Student: The target is the phosphocarrier protein HPr from Paenibacillaceae: MLTKTCVIQNPAGLHARPATMFVQKATSFSCDVNLIKGTKKINGKSIMGVMTLAAKKGDEIVLEVSGDNEAQALEELGAILESAKE
The starting nanobody, numbered sequentially, is: QVQLQESGGGLVQPGGSLRLSCAASGFGDINAVLSWVRQAPGEGREWVSSIIVPDDEPYYADSVKGRFTIARDNVKNTLYLLMDSLKSDDTAVYYCAKHTGDLKKGKLLVYWGQGTQVTVSS

The two are predicted to dock like this:
Amino acid sequence: MLTKTCVIQNPAGLHARPATMFVQKATSFSCDVNLIKGTKKINGKSIMGVMTLAAKKGDEIVLEVSGDNEAQALEELGAILESAKE
Amino acid sequence: QVQLQESGGGLVQPGGSLRLSCAASGFGDINAVLSWVRQAPGEGREWVSSIIVPDDEPYYADSVKGRFTIARDNVKNTLYLLMDSLKSDDTAVYYCAKHTGDLKKGKLLVYWGQGTQVTVSS
């Protein structure tokens, strides 16, 4: 299990497009993917889960990955969370 | 009240094709995420595909990429999933979902259909 605290950089937050991009990339990994914001922990392969976080620019999200290729998953998924691009 | 109704499921042989439809009001809502999600027997729900209104840029789970196509008809308020090259692993109840909300208000609204069964069996 690897974790990384990511700060959301997208000006509009983790809205529809970056949330959907995250979920799509997450499904390419067989490892477990979870996102934690405060007390809420959600499945990172679930569009409902990721959208439910309602993360805004500047929010801290803990990315948690566990299983095969967890190091690559941490890096690629973390980059999506910290991207400033819409 | 928003209602989502899926149709087009059925029994099909491996390698076959099906087209799922989901009719609902409000598929033209700006920044809505329109999704297909499936649940196989004994499994949790698995995200399949989404588009984002109004650009309709498609996104796919890795397991269906290249075989499934998502599309929206904004005139008919219908979301489609065209499924080609079906495999037994695609057997599931397929749900249509709409996610919409205002992040500034911190509100997310999620609407689900009742599901349509897809069975891929020889």

Tutor: Every structure and effect on binding here is computed rather than measured.

Student: What happens with glutamate in place of the binder's Pro54 and tyrosine in place of Leu103?

Tutor: Predicted affinity rises, and this becomes the running best. In CDR2, Pro54 has no stable partner, whereas Glu54 forms a salt bridge with the target's Arg17. In CDR3, Tyr103 keeps leucine's contact with HPr's His15 and trades Ala54 for Ala16 and Met51. Either the added charge or the broader ring could be responsible.

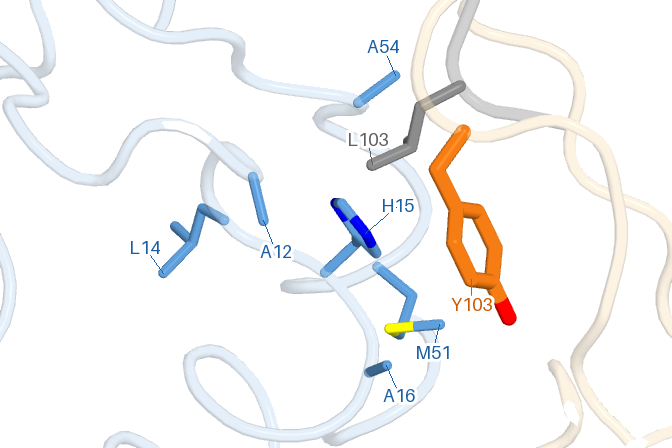
Tyrosine in place of Leu103 near target His15, Ala16 and Met51, with the old side chain gray, the new orange and target residues blue. Here and below, any dashes link polar atoms that lie close in one sampled model; some don't hold up in repeat predictions, and the text doesn't count them.

Student: What about glutamine in place of Ser50 and isoleucine in place of Tyr59?

Tutor: These CDR2 mutations are predicted to be severely damaging, leaving no reliable pose. Tyr59 lies against the target's Thr20, Met21 and Gln24, while Ser50 just grazes Thr20 and Ile47. Isoleucine may cover that helical surface poorly, or glutamine may crowd it.

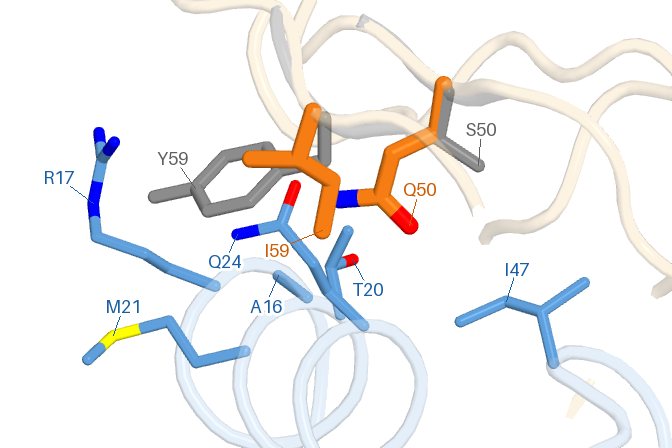
Isoleucine in place of Tyr59 and glutamine in place of Ser50, overlaid on the earlier pose near target Thr20, Gln24 and Ile47.

Student: And asparagine in place of Asp55, with leucine in place of Tyr103?

Tutor: Predicted affinity falls sharply, and the binder cannot be placed with confidence. Asparagine lacks the charge that pairs Asp55 with the target's Arg17, and leucine removes the ring lying on His15, Ala16 and Met51. Since the starting design docks with Leu103, the lost charge is the likelier cause.

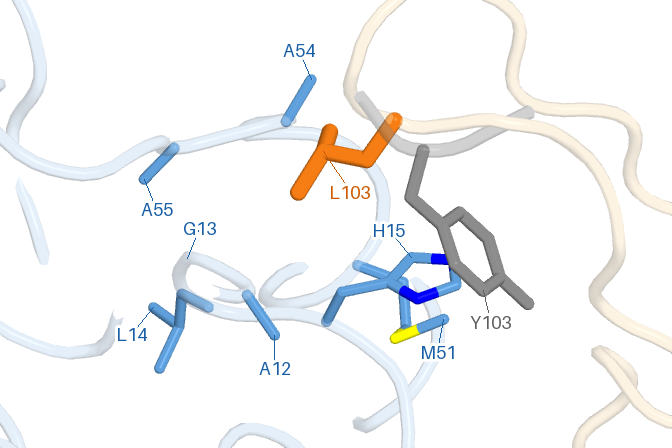
Leucine in place of Tyr103, near target His15, Met51 and Ala54.

Student: How about tyrosine in place of Glu54 and glycine in place of Tyr103?

Tutor: The modelled interaction gets much weaker. Tyr54 only brushes the target's Arg17, where glutamate makes a salt bridge. Gly103, having no side chain, gives up the packing against HPr's His15, Ala16 and Met51. Both losses may count.

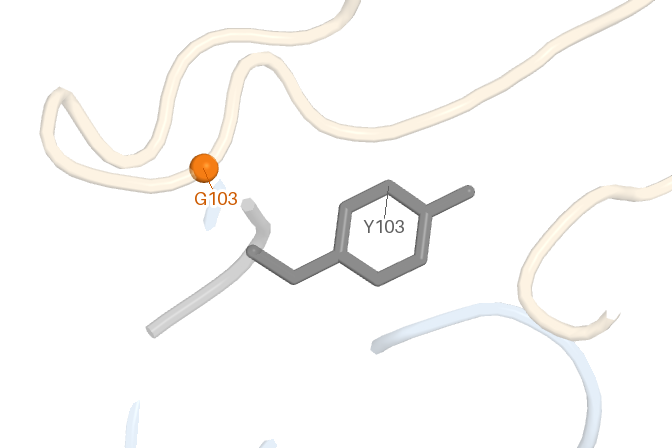
Glycine in place of Tyr103, with the old binder overlaid on the new pose.

Student: What comes of glutamate in place of Ser35 and isoleucine in place of Val110?

Tutor: They are predicted to destabilize the complex greatly, and no dependable arrangement emerges. Ser35 in CDR1 skims the target's Ile47, and Val110 in CDR3 rests on Met48. A charge beside that hydrophobic patch could be costly, as could extra bulk.

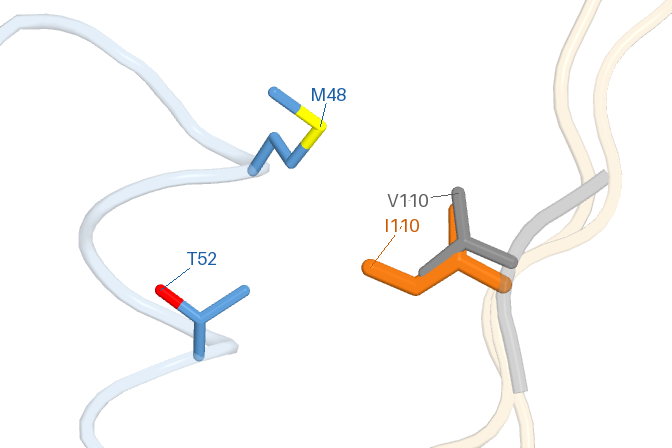
Isoleucine in place of Val110, near target Met48 and Thr52.

Student: And histidine in place of Tyr59, with tryptophan in place of Gly106?

Tutor: Predicted affinity falls steeply, with no trustworthy pose to inspect. Histidine is smaller and more polar than the tyrosine covering HPr's Thr20, Met21 and Gln24. Tryptophan might also disturb CDR3, where Gly106 passes lightly by the target's Ala54 and Lys56.

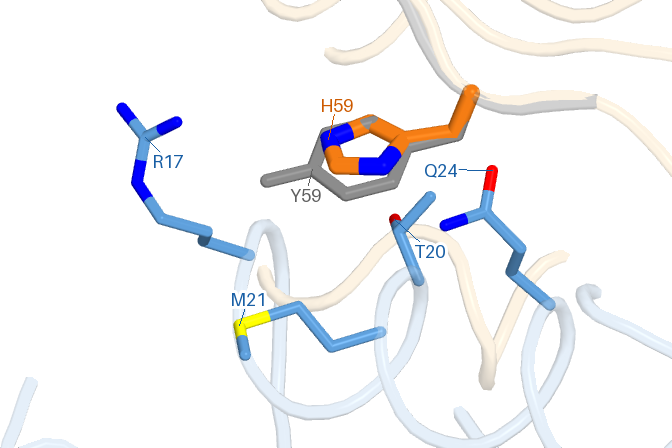
Histidine in place of Tyr59, overlaid on the earlier pose near target Thr20, Met21 and Gln24.

Student: What about aspartate in place of Lys104 and tyrosine in place of Gly106?

Tutor: The pair is predicted to be tolerated, with no real gain, so the running best stays. Both original residues make only glancing contact. Asp104 now has a backbone hydrogen bond with the target's Lys56, and Tyr106 leans on its Ala54 and Lys56. Extra contacts evidently need not improve a design.

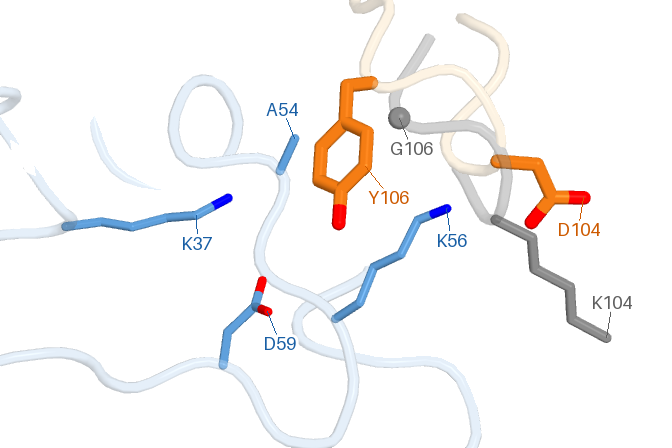
Tyrosine in place of Gly106 and aspartate in place of Lys104, near target Ala54 and Lys56.

Student: How do isoleucine in place of Val33 and tryptophan in place of His99 fare?

Tutor: They are predicted to be highly damaging. Ile33 keeps the target's Ala16 and adds Met51, while Trp99 keeps Met48 but exchanges Met51 for Ile47. The binder's framework Trp112 loses its contact with HPr's Met48, suggesting that enlarging both residues at once disrupts neighboring packing.

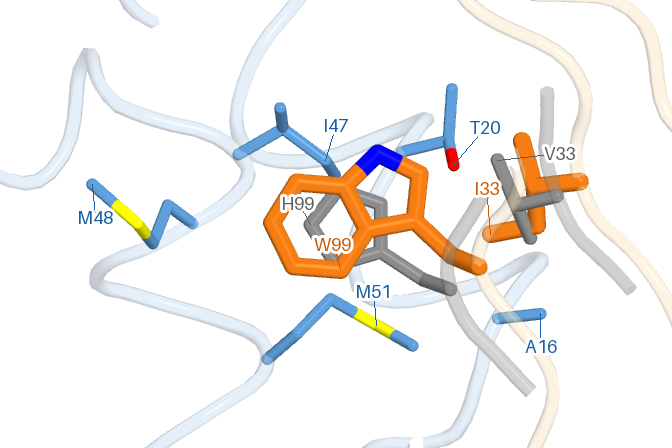
Tryptophan in place of His99 and isoleucine in place of Val33, near target Ala16, Ile47, Met48 and Met51.

Student: And leucine in place of Ile52, with tyrosine in place of Asp55?

Tutor: The modelled interaction gets weaker. Leu52 retains the target's Arg17 and also reaches Ala16, but Tyr55 merely lies against Arg17 instead of pairing with its charge. The binder's Glu54 loses its salt bridge too. Packing seems a poor substitute for charge here.

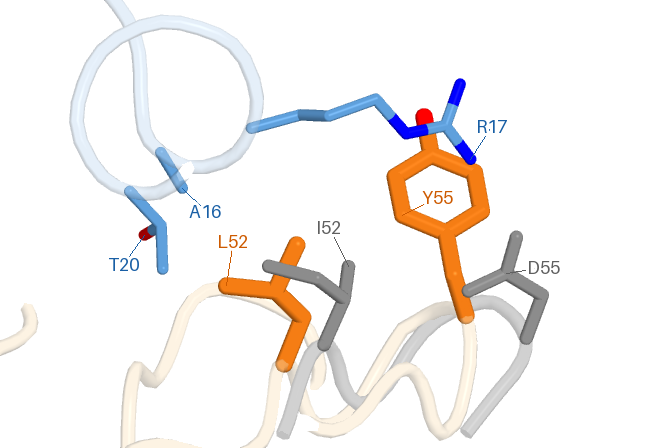
Leucine in place of Ile52 and tyrosine in place of Asp55, near target Ala16 and Arg17.

Student: What of histidine in place of Ile52 and threonine in place of Asp55?

Tutor: There is a large fall in predicted affinity, and the docking becomes uncertain. Both original residues engage the target's Arg17, one by nonpolar contact and the other by charge. These polar replacements probably reproduce neither role well.

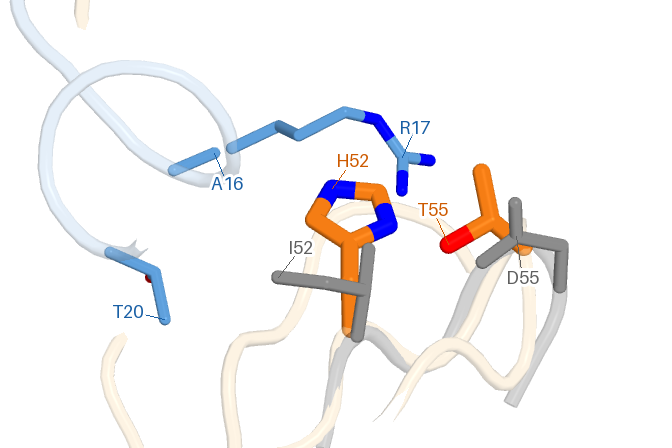
Histidine in place of Ile52 and threonine in place of Asp55, overlaid on the earlier pose near target Ala16, Arg17 and Thr20.

Student: And valine in place of Ile52, with isoleucine in place of Val110?

Tutor: This trial is predicted to destabilize the complex. Position 52 still touches HPr's Arg17, and position 110 its Met48, so the contacts do not explain the decline.

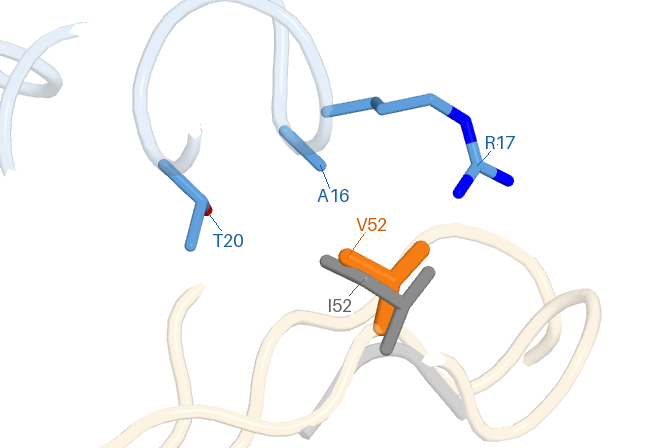
Valine in place of Ile52, near target Ala16, Arg17 and Thr20.

Student: What about leucine in place of His99 and tyrosine in place of Leu108?

Tutor: The modelled interaction gets stronger, and both CDR3 mutations join the running best. Leu99 contacts the target's Met48 and Met51, as histidine does. Position 108 moves from HPr's Met51 to Ala54, while the binder's Val33 picks up Met51. Better nonpolar packing is plausible, but neither mutation can be credited alone.

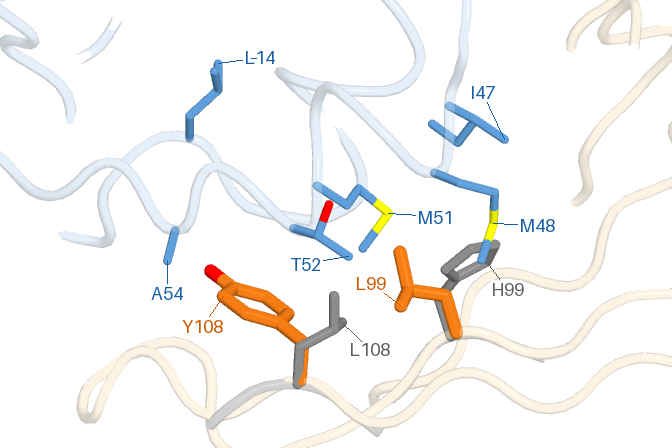
Leucine in place of His99 and tyrosine in place of Leu108, near target Met48, Met51 and Ala54.

Student: What happens with leucine in place of both Tyr103 and Tyr108?

Tutor: Predicted affinity falls. Leu103 holds the target's His15 but lets go of Ala16 and Met51, and Leu108 swaps Ala54 for Met51 and Thr52. At least one of the rings seems to fit this surface better than leucine.

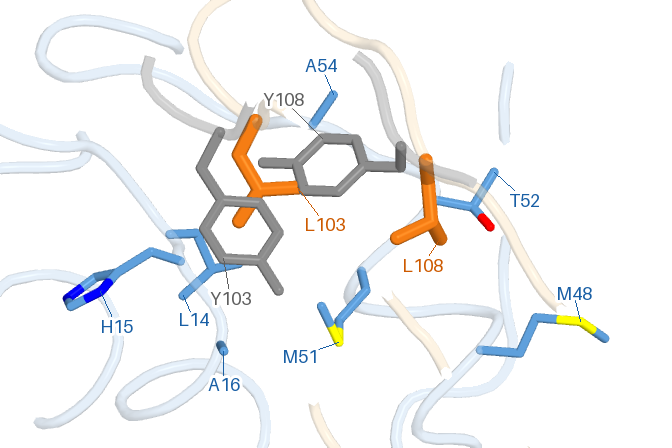
Leucine in place of Tyr103 and Tyr108, near target His15, Ala16, Met51 and Ala54.

Student: How about glutamine in place of Asp55 and tryptophan in place of Tyr59?

Tutor: The modelled interaction gets far weaker, and the binder shifts on the target. Gln55 gives up the salt bridge and only skims HPr's Arg17 and Thr20. Trp59 keeps the target's Thr20 and Gln24 but leaves Met21 for Val23 and Ile47, while the binder's framework Trp47 loses Val23 and Gln24. The larger ring may displace its neighbor just as the missing charge loosens CDR2's hold.

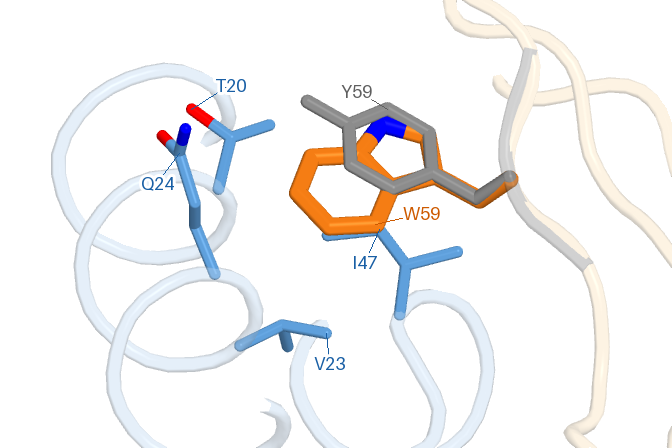
Tryptophan in place of Tyr59, with the old binder overlaid on the new pose near target Thr20, Val23, Gln24 and Ile47.

Student: And asparagine in place of Tyr103, with serine in place of Gly106?

Tutor: Predicted affinity is essentially unchanged, and the running best stands. Asn103 only grazes HPr's Ala12 and His15, and Ser106 loses glycine's faint touch on Ala54. The binder's Leu99 gains the target's Ile47, which might compensate. Either way, Tyr103's packing appears dispensable in this setting.

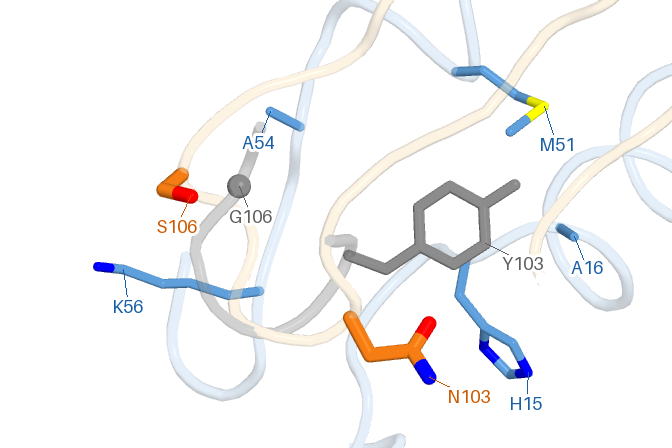
Asparagine in place of Tyr103 and serine in place of Gly106, near target His15, Ala16, Met51 and Ala54.

Student: What comes of phenylalanine in place of Val33 and histidine in place of Leu99?

Tutor: The pair is predicted to be advantageous, and both mutations enter the running best. In CDR1, Phe33 keeps valine's contacts with the target's Ala16 and Met51 and extends to Ile47. His99 only brushes HPr's Ile47 and Met48, whereas leucine sits against Met48 and Met51. The phenyl ring may fill this hydrophobic patch well enough that less is needed from position 99, though the trial does not separate their effects.

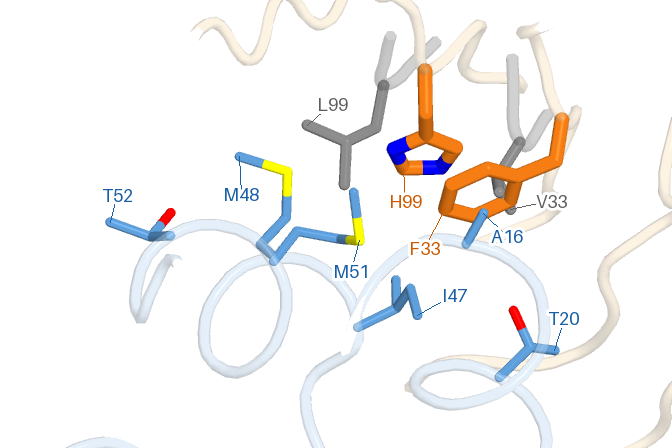
Phenylalanine in place of Val33 and histidine in place of Leu99, near target Ala16, Ile47, Met48 and Met51.

Student: And aspartate in place of Ile52, with phenylalanine in place of Tyr59?

Tutor: Predicted affinity falls a long way, and no convincing pose remains. Aspartate removes the nonpolar contact with the target's Arg17 and may be repelled by the binder's own Glu54, Asp55 and Glu57. Phenylalanine keeps the ring that covers HPr's Thr20, Met21 and Gln24 but lacks the hydroxyl, which could also matter.

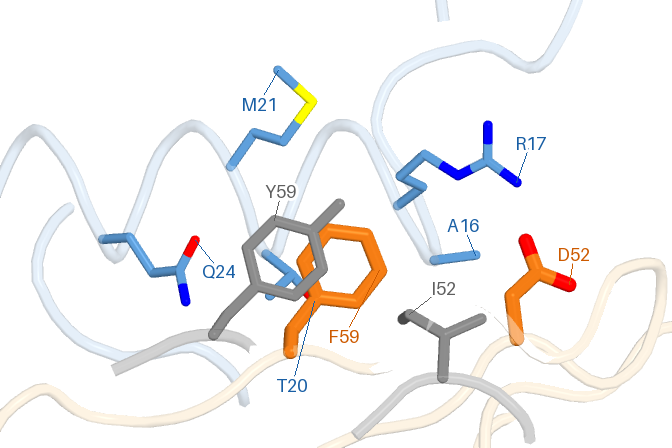
Phenylalanine in place of Tyr59 and aspartate in place of Ile52, near target Arg17, Thr20, Met21 and Gln24.

Student: Which design comes out best overall?

Tutor: The one carrying Phe33, Glu54, Tyr103 and Tyr108, with position 99 back at its original histidine. Its predicted affinity is far above that of the start, and its interface is modelled with confidence. Its sequence is: QVQLQESGGGLVQPGGSLRLSCAASGFGDINAFLSWVRQAPGEGREWVSSIIVEDDEPYYADSVKGRFTIARDNVKNTLYLLMDSLKSDDTAVYYCAKHTGDYKKGKYLVYWGQGTQVTVSS

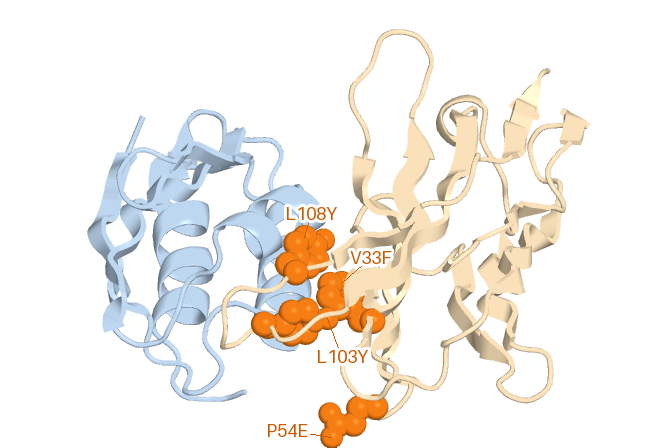
The whole final complex, with the target pale blue, the binder pale orange and the side chains that differ from the start as orange spheres.

Student: So what does this target want from a binder?

Tutor: The predictions favor acidic side chains at binder positions 54, 55 and 57 around HPr's Arg17, with isoleucine at 52 lying alongside it. They also favor keeping Tyr59 and the framework's Trp47 against the target helix spanning Thr20 to Thr27, where the binder's Tyr60 and Asp62 add backbone hydrogen bonds. The hydrophobic patch of HPr's Ile47, Met48 and Met51 is best covered by aromatic and nonpolar side chains, here Phe33, Tyr103, Tyr108, Val110 and Trp112. Binder positions 103, 104 and 106 allow some variation.

The predictions argue against removing the charge at 55, replacing Ile52 or Tyr59, putting a charge at 35, or enlarging 99 or 110. Each of those mutations comes paired with another, so the warnings are firmest for positions 52, 55 and 59, where every replacement tried accompanies a fall in predicted affinity.